Scientist: A single histidine sits in this site, on a helix facing the binder. The target is a putative Se/S carrier protein-like domain-containing protein from Clostridiaceae.

Its sequence is: MDNYFIIVFNNTHNAIEGEKTLKKENIAVTIMPTPSQITQSCGISIKFEEKDLNIIENMVQEEKLHIKNIYNKKEGQFIKII

The starting nanobody, numbered sequentially rather than by an antibody scheme, is: QVQLQESGGGVVGPGGSLRLACAFSGRTFSDYFVAWFRQTPGEERDFVAAIYISDGYTSYGDFVEGRFTITRDNAKNTVNLQMNFLKPEDTADYYCAALDTNDYSSGSEYWGQGTQVTVSS

Colleague: Every structure and every change in binding here is computed, not measured. Each round is compared with the template, the best design so far.

Scientist: Take T101V+E109I in CDR3, where Thr101 rests on target Ile16 and Glu109 on target Gly43. Is the binder predicted to become less sticky?

Colleague: No, stickier, and this becomes the template. Val101 keeps the Ile16 contact and its backbone hydrogen-bonds to target His13, while Ile109 only grazes target Gly43 and Ile44. Trading polar groups for hydrocarbon probably suits these nonpolar surfaces, though either mutation could be responsible.

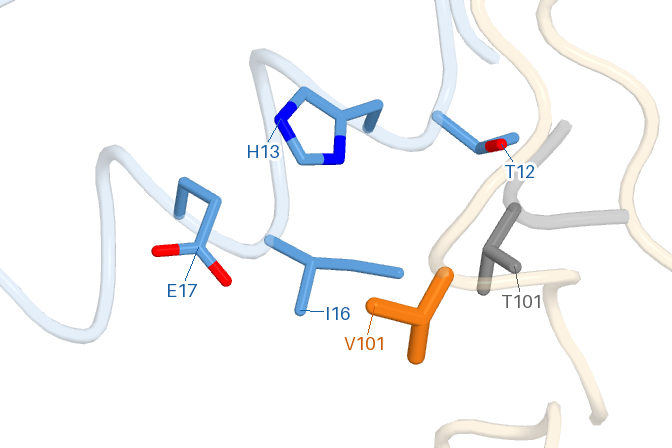
T101V beside target Thr12, His13 and Ile16, with the old side chain gray, the new one orange and target residues blue. Each close-up shows one of several predicted models, with close polar atoms joined by dashes; the description keeps to bonds found in a majority of the models.

Scientist: Phe33 in CDR1 and Tyr52 in CDR2 both touch target Ile16, and Tyr52 also meets target Lys20. Would F33N+Y52V give me a better binder?

Colleague: No, a far worse one by prediction, with no reliable placement on the target. Removing both rings may leave too little to cover Ile16.

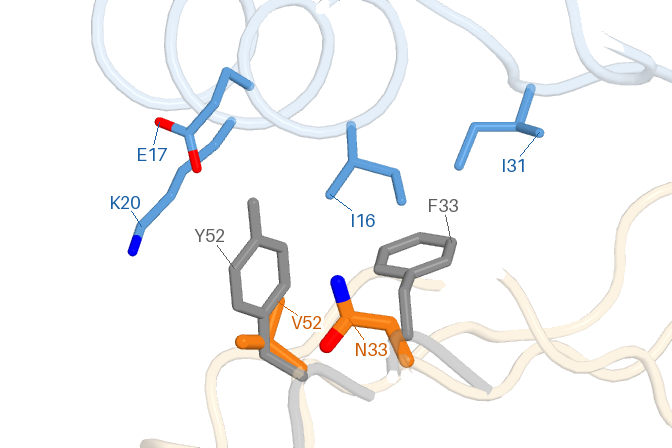
F33N+Y52V, overlaid on the earlier pose, near target Ile16, Lys20 and Ile31.

Scientist: Ser59 hydrogen-bonds to target Glu19, and Tyr104 to target Asn11 and His13. I claim S59L+Y104F binds better. Agree?

Colleague: Disagree; predicted binding is far worse. Phe104 lies against target Asn10 and Asn11, and the salt bridge from binder Asp55 to target Lys20 goes. Leu59 cannot hydrogen-bond to the glutamate, which may contribute.

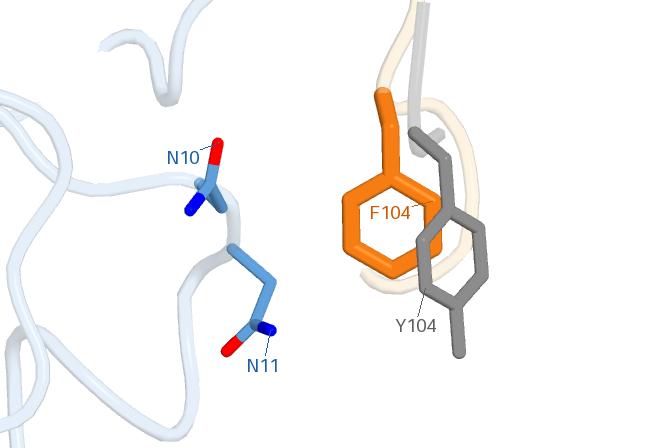
Y104F near target Asn10 and Asn11, with the old binder overlaid on the new pose.

Scientist: Thr58 bonds through its backbone to target Lys23, and Asn102 brushes target His13. Does T58D+N102K favor or disfavor the complex?

Colleague: Neither; the prediction is about level, so the template stays. Neither new residue holds a lasting contact, suggesting these side chains matter little.

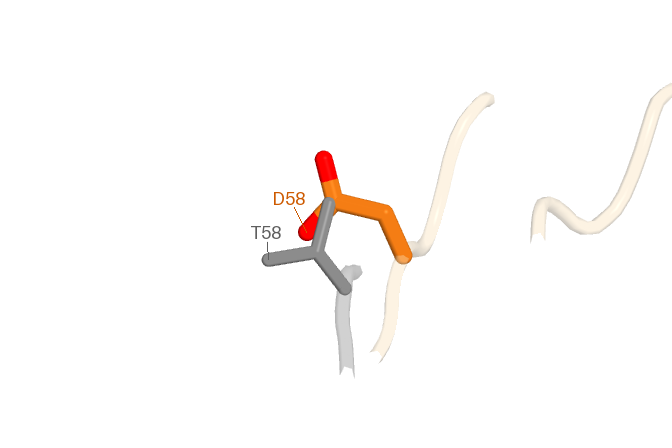
T58D, with no target residue close enough to draw.

Scientist: Consider Y57F+Y104F. Tyr57 lies along target Lys20 and Lys23, and Tyr104 bonds to target Asn11 and His13. Does it raise, lower or preserve binding?

Colleague: It lowers predicted binding. Both rings still touch the target, but position 104 loses its hydrogen bonds, and several CDR3 backbone bonds to target Thr12 disappear. The hydroxyls may help seat the loops.

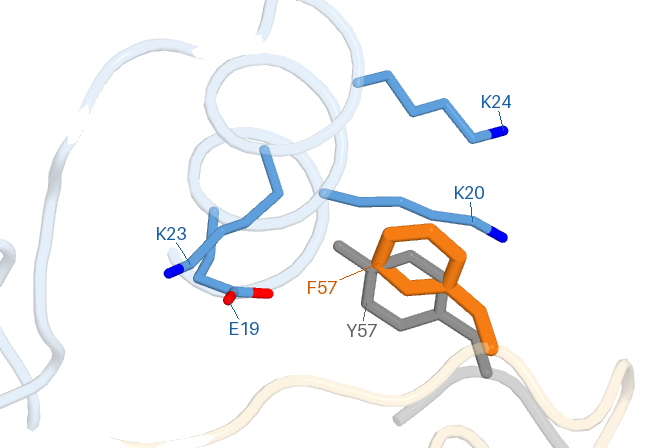
Y57F beside target Glu19, Lys20, Lys23 and Lys24.

Scientist: With F33V+T58Y, replacing the ring on target Ile16 and the residue bonded to target Lys23, does the binder lose stickiness?

Colleague: Yes, a great deal in the model. Val33 still reaches Ile16, but Tyr58 finds no stable partner, the binder shifts, and CDR3 loses bonds to target Thr12 and His13. Since position 58 tolerates aspartate, I suspect the smaller side chain at 33.

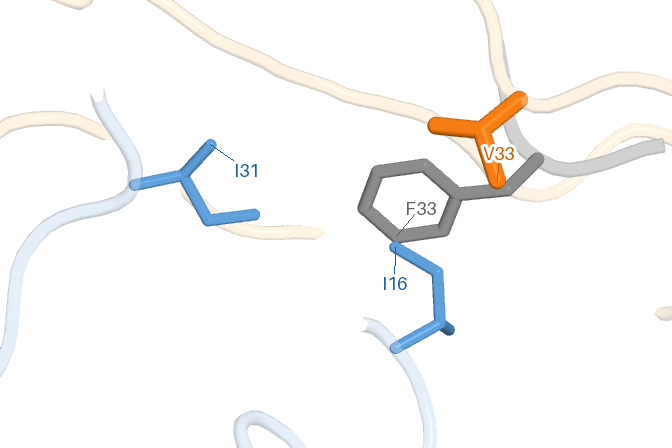
F33V near target Ile16 and Ile31.

Scientist: Ser59 bonds to target Glu19, and Gly107 pairs backbones with target Gly43. Would ordering S59K+G107W get me a better binder?

Colleague: No, it is expected to be worse. Lys59 forms a salt bridge with Glu19, and Trp107 covers target Gln40, Ser41 and Cys42, while binder Tyr57 leaves target Lys20. The added contacts do not explain the decline.

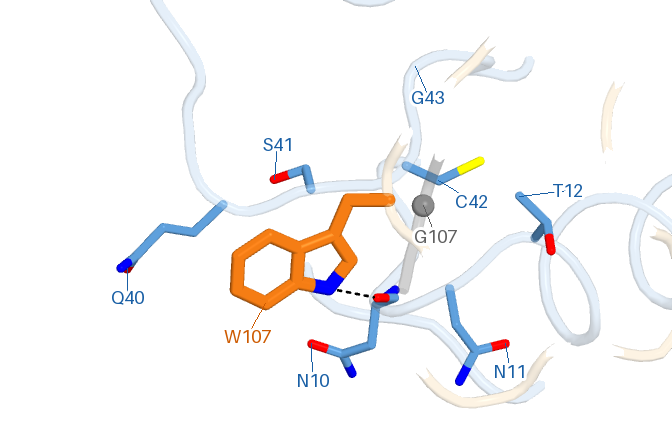
G107W beside target Gln40, Ser41, Cys42 and Gly43.

Scientist: Asp55 forms a salt bridge with target Lys20, and Ser59 bonds to target Glu19. Suppose I say D55S+S59M improves binding?

Colleague: I disagree; it is modelled as far worse. Ser55 loses steady contact and Met59 merely leans on Glu19. Two polar links to the helix vanish together, a plausible cause.

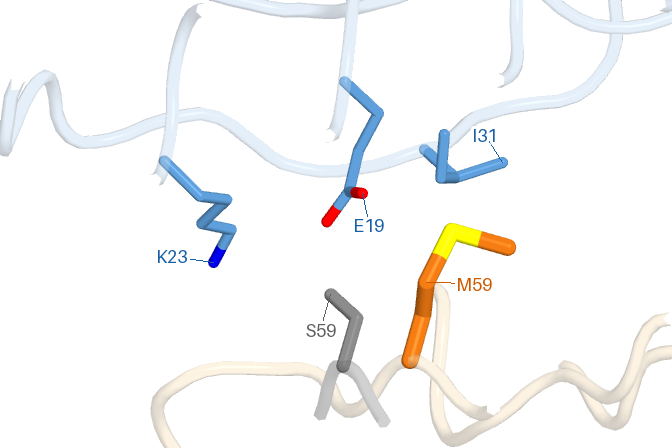
S59M near target Glu19, Lys23 and Ile31.

Scientist: Tyr52 touches target Ile16 and Lys20, and Tyr57 target Lys20 and Lys23. Is complex formation favored by Y52F+Y57N?

Colleague: Disfavored, the prediction says. The binder repositions, putting Phe52 against target Thr12, His13 and Ile16. Asn57 hydrogen-bonds to Lys20, but that apparently cannot replace the ring and binder Asp55's lost salt bridge.

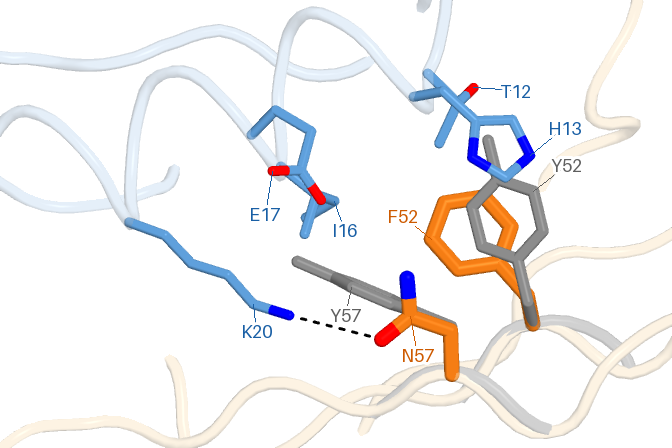
Y52F+Y57N near target His13, Ile16 and Lys20, with the old binder overlaid on the new pose.

Scientist: What does S59N+L99F do to binding? Ser59 bonds to target Glu19, and Leu99 sits against target Thr12 and Ile44.

Colleague: It lowers it sharply in the model. Asn59 keeps the Glu19 bond, but Phe99 retains only Ile44, and CDR3 backbone bonds to target Thr12 and His13 break. The ring may fit poorly there.

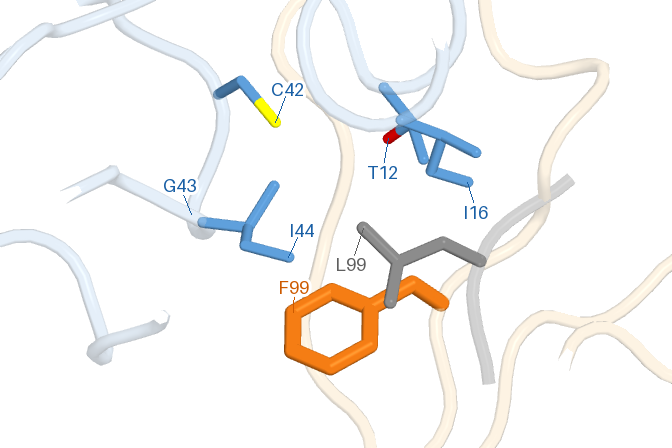
L99F near target Thr12, Ile16, Gly43 and Ile44.

Scientist: Asp100 and Gly107 bond through their backbones to target Thr12 and Gly43, respectively. Does D100A+G107R make the binder less sticky?

Colleague: No, much stickier by prediction, and it becomes the template. Both backbone bonds survive. Arg107 also lies on target Gln40 and Ser41 and hydrogen-bonds to the Gln40 backbone. Binder Phe33 regains target Ile44, and binder Tyr57 engages target Ile16 and Glu19, although some CDR3 bonds go. Covering the loop and shedding an unpaired negative charge could both help.

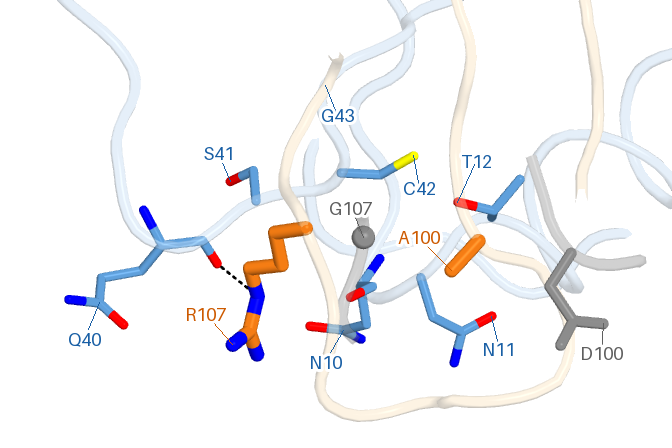
D100A+G107R near target Thr12, Gln40, Ser41 and Gly43.

Scientist: Leu99 now touches target Thr12, Gly43 and Ile44, and Val101 target Thr12, His13 and Ile16. Would L99I+V101E be a better binder?

Colleague: No, a far worse one as computed. Ile99 trades Gly43 for Ile16, and Glu101 scarcely meets the helix. A carboxylate is probably unwelcome beside nonpolar Ile16.

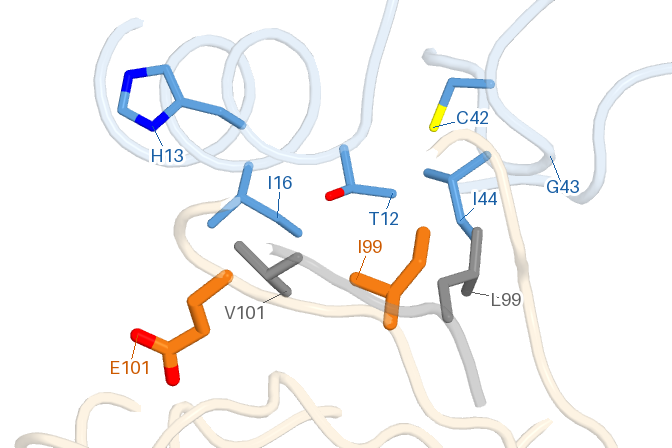
L99I+V101E near target Thr12, His13, Ile16 and Ile44.

Scientist: Ser59 bonds to target Glu19 and Lys23, and Tyr104 rests on target Asn11 and His13. My claim is that S59H+Y104Q beats the template.

Colleague: The prediction disagrees; it is far worse. His59 keeps Glu19 but not Lys23, Gln104 has no lasting contact, and binder Tyr57 loses target Ile16 and Glu19. A larger residue at 59 may crowd that tyrosine.

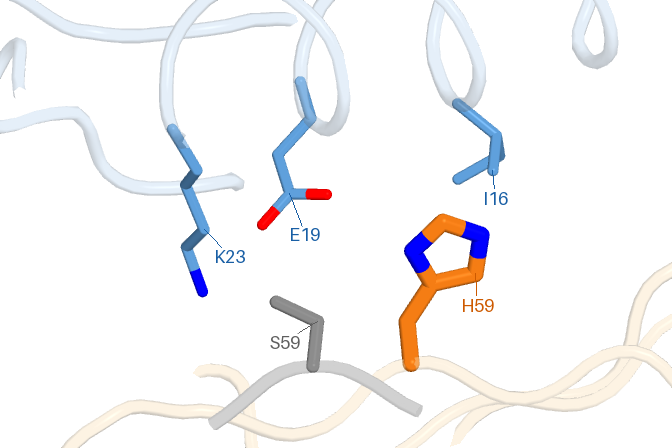
S59H near target Ile16, Glu19 and Lys23.

Scientist: Tyr57 covers target Ile16 and Lys20 and bonds to target Glu19, while Ala100's backbone bonds to target Thr12. Does Y57T+A100Y favor the complex?

Colleague: It strongly disfavors it in the model. Tyr100 keeps the backbone bond, but Thr57 only skims target Lys23. Binder Tyr52 picks up Glu19 and Lys20, apparently without making up for the missing ring.

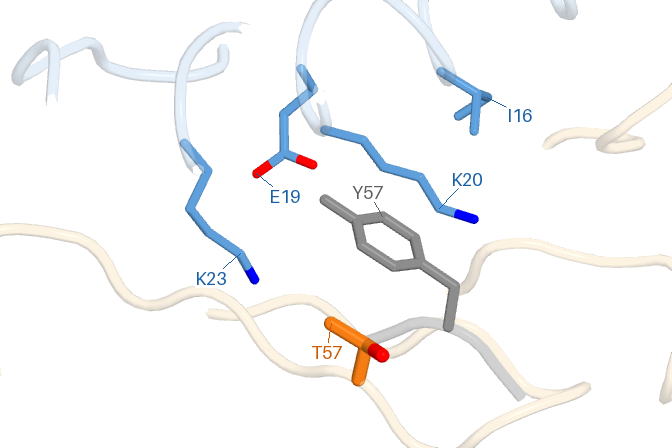
Y57T near target Ile16, Glu19, Lys20 and Lys23.

Scientist: Consider Y104T+R107V. Tyr104 touches target Asn11 and His13, and Arg107 target Gln40, Ser41 and Gly43. Is binding raised, lowered or preserved?

Colleague: Roughly preserved, as predicted, and the template stays. Thr104 hardly reaches Asn11, while Val107 rests on target Ser41 and Cys42 and keeps the Gly43 backbone bond. So neither the tyrosine nor the arginine seems indispensable, though the two changes could offset each other.

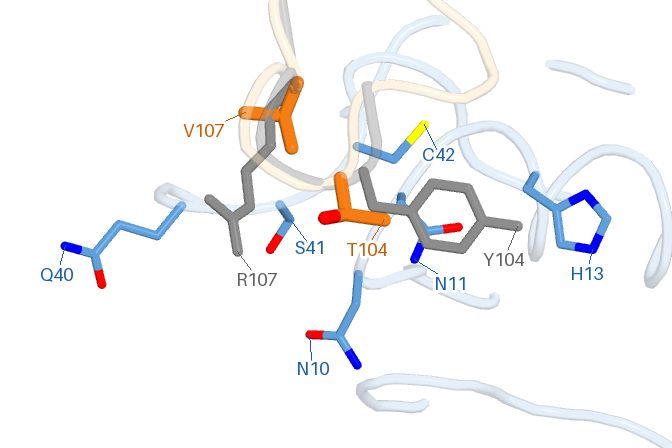
Y104T+R107V near target Asn11, His13, Ser41 and Cys42.

Scientist: Tyr52 now just grazes target Ile16, while Leu99 contacts target Thr12, Gly43 and Ile44. Is Y52W+L99G less sticky?

Colleague: Yes, much less by prediction. Trp52 reaches target Ile16 and Lys20, but Gly99 holds nothing, and binder Phe33 loses target Ile31 and Ile44. Removing leucine probably leaves a hole in the hydrophobic center.

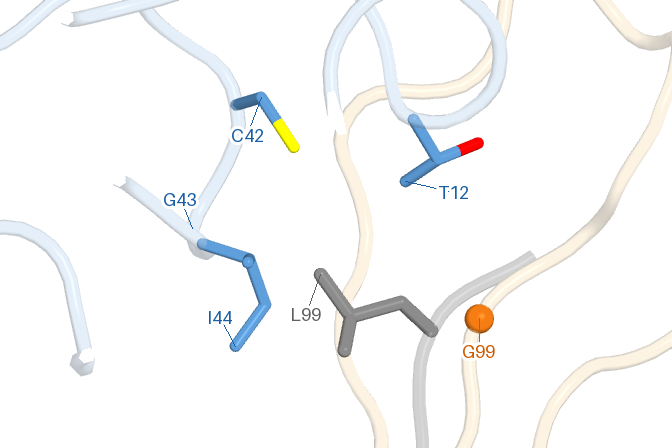
L99G near target Thr12, Cys42, Gly43 and Ile44.

Scientist: Val101 meets target Thr12, His13 and Ile16, and Tyr104 target Asn11 and His13. Should I order V101H+Y104Q for better binding?

Colleague: No, expect far worse. His101 touches only His13, and Gln104 again finds no steady partner. Since position 104 can shrink to threonine, at least alongside Val107, the lost valine packing is my likelier suspect.

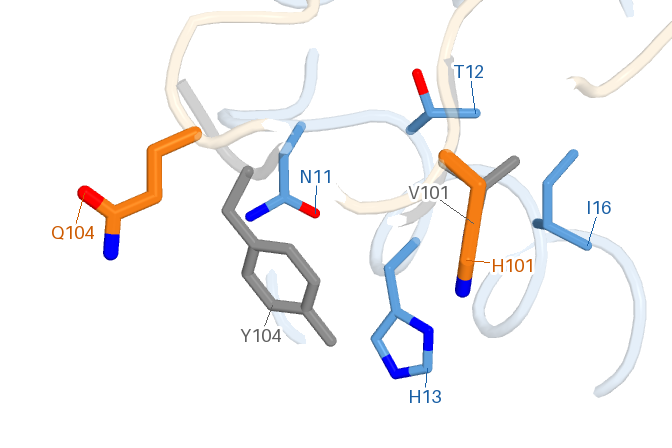
V101H+Y104Q near target Asn11, Thr12, His13 and Ile16.

Scientist: Phe33 spans target Ile16, Ile31 and Ile44, and Val101 sits on target Thr12, His13 and Ile16. Do you agree that F33K+V101T binds better?

Colleague: No, the computed result is far worse. Lys33 gives up the isoleucines for a salt bridge with target Glu19, and Thr101 keeps only Ile16. An ion pair seems a poor trade for that hydrophobic cover.

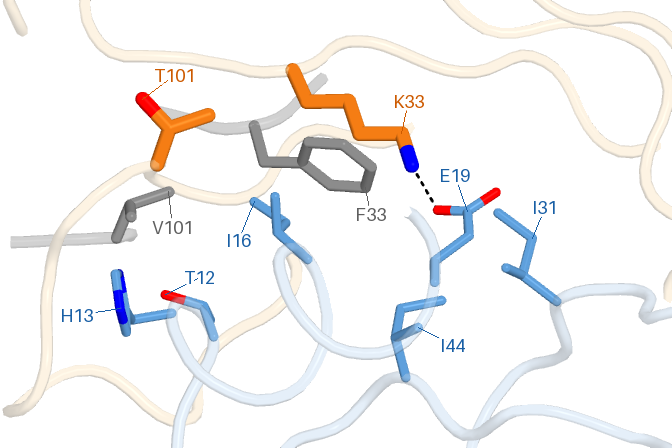
F33K+V101T near target Ile16, Glu19, Ile31 and Ile44.

Scientist: Tyr52 brushes target Ile16, and Tyr104 lies on target Asn11 and His13. Is the complex favored or disfavored by Y52W+Y104F?

Colleague: Heavily disfavored in the prediction. Trp52 contacts target Ile16 and Lys20, and Phe104 stays on His13. As in the other Trp52 variant, binder Tyr57 loses Ile16 and binder Phe33 loses target Ile44, so the bigger ring may disturb its neighbors.

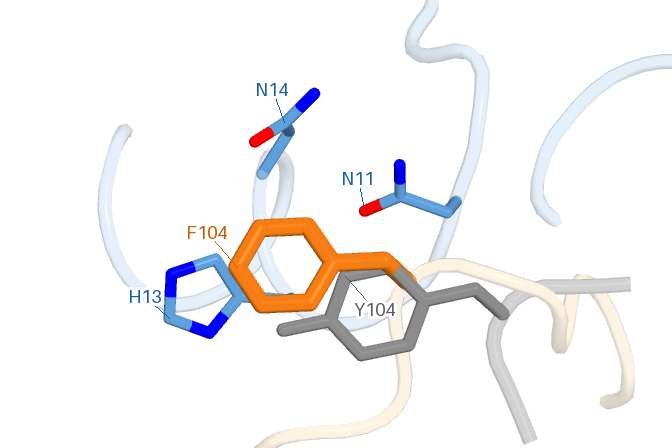
Y104F near target Asn11, His13 and Asn14.

Scientist: Which design comes out best?

Colleague: The one carrying D100A+T101V+G107R+E109I, with a confidently modelled interface and far better predicted binding than the start.

Its sequence is: QVQLQESGGGVVGPGGSLRLACAFSGRTFSDYFVAWFRQTPGEERDFVAAIYISDGYTSYGDFVEGRFTITRDNAKNTVNLQMNFLKPEDTADYYCAALAVNDYSSRSIYWGQGTQVTVSS

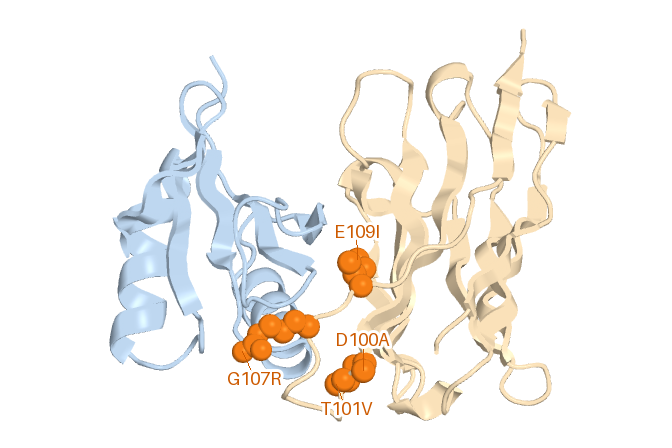
The final complex, with the target pale blue, the binder pale orange and side chains that differ from the start as orange spheres.

Scientist: So what does this target want?

Colleague: Mutations come in pairs, so individual roles are inferred. The predictions favor hydrophobic cover over target Ile16, Ile31 and Ile44, supplied by an aromatic Phe33, a leucine at 99 and a small nonpolar Val101. Binder framework residues Phe37, Phe47 and Trp111 extend that cover along target Ile31 to Pro33.

On the helix's charged face, they favor binder Asp55 opposite target Lys20, Tyr57 packing and hydrogen-bonding, and a small Ser59 linking target Glu19 and Lys23. Every variant replacing Ser59 is predicted worse, even when it adds a salt bridge, and so is every variant replacing Tyr52.

In CDR3, the best design has backbone bonds from binder positions 100 and 107 to target Thr12 and Gly43, with alanine at 100 and isoleucine at 109 in place of acids. Arginine suits 107, as does valine when paired with Thr104. The predictions argue against shrinking Phe33 or Tyr57, reshaping Leu99, enlarging positions 52 or 59, and putting polar or charged side chains at 33 or 101.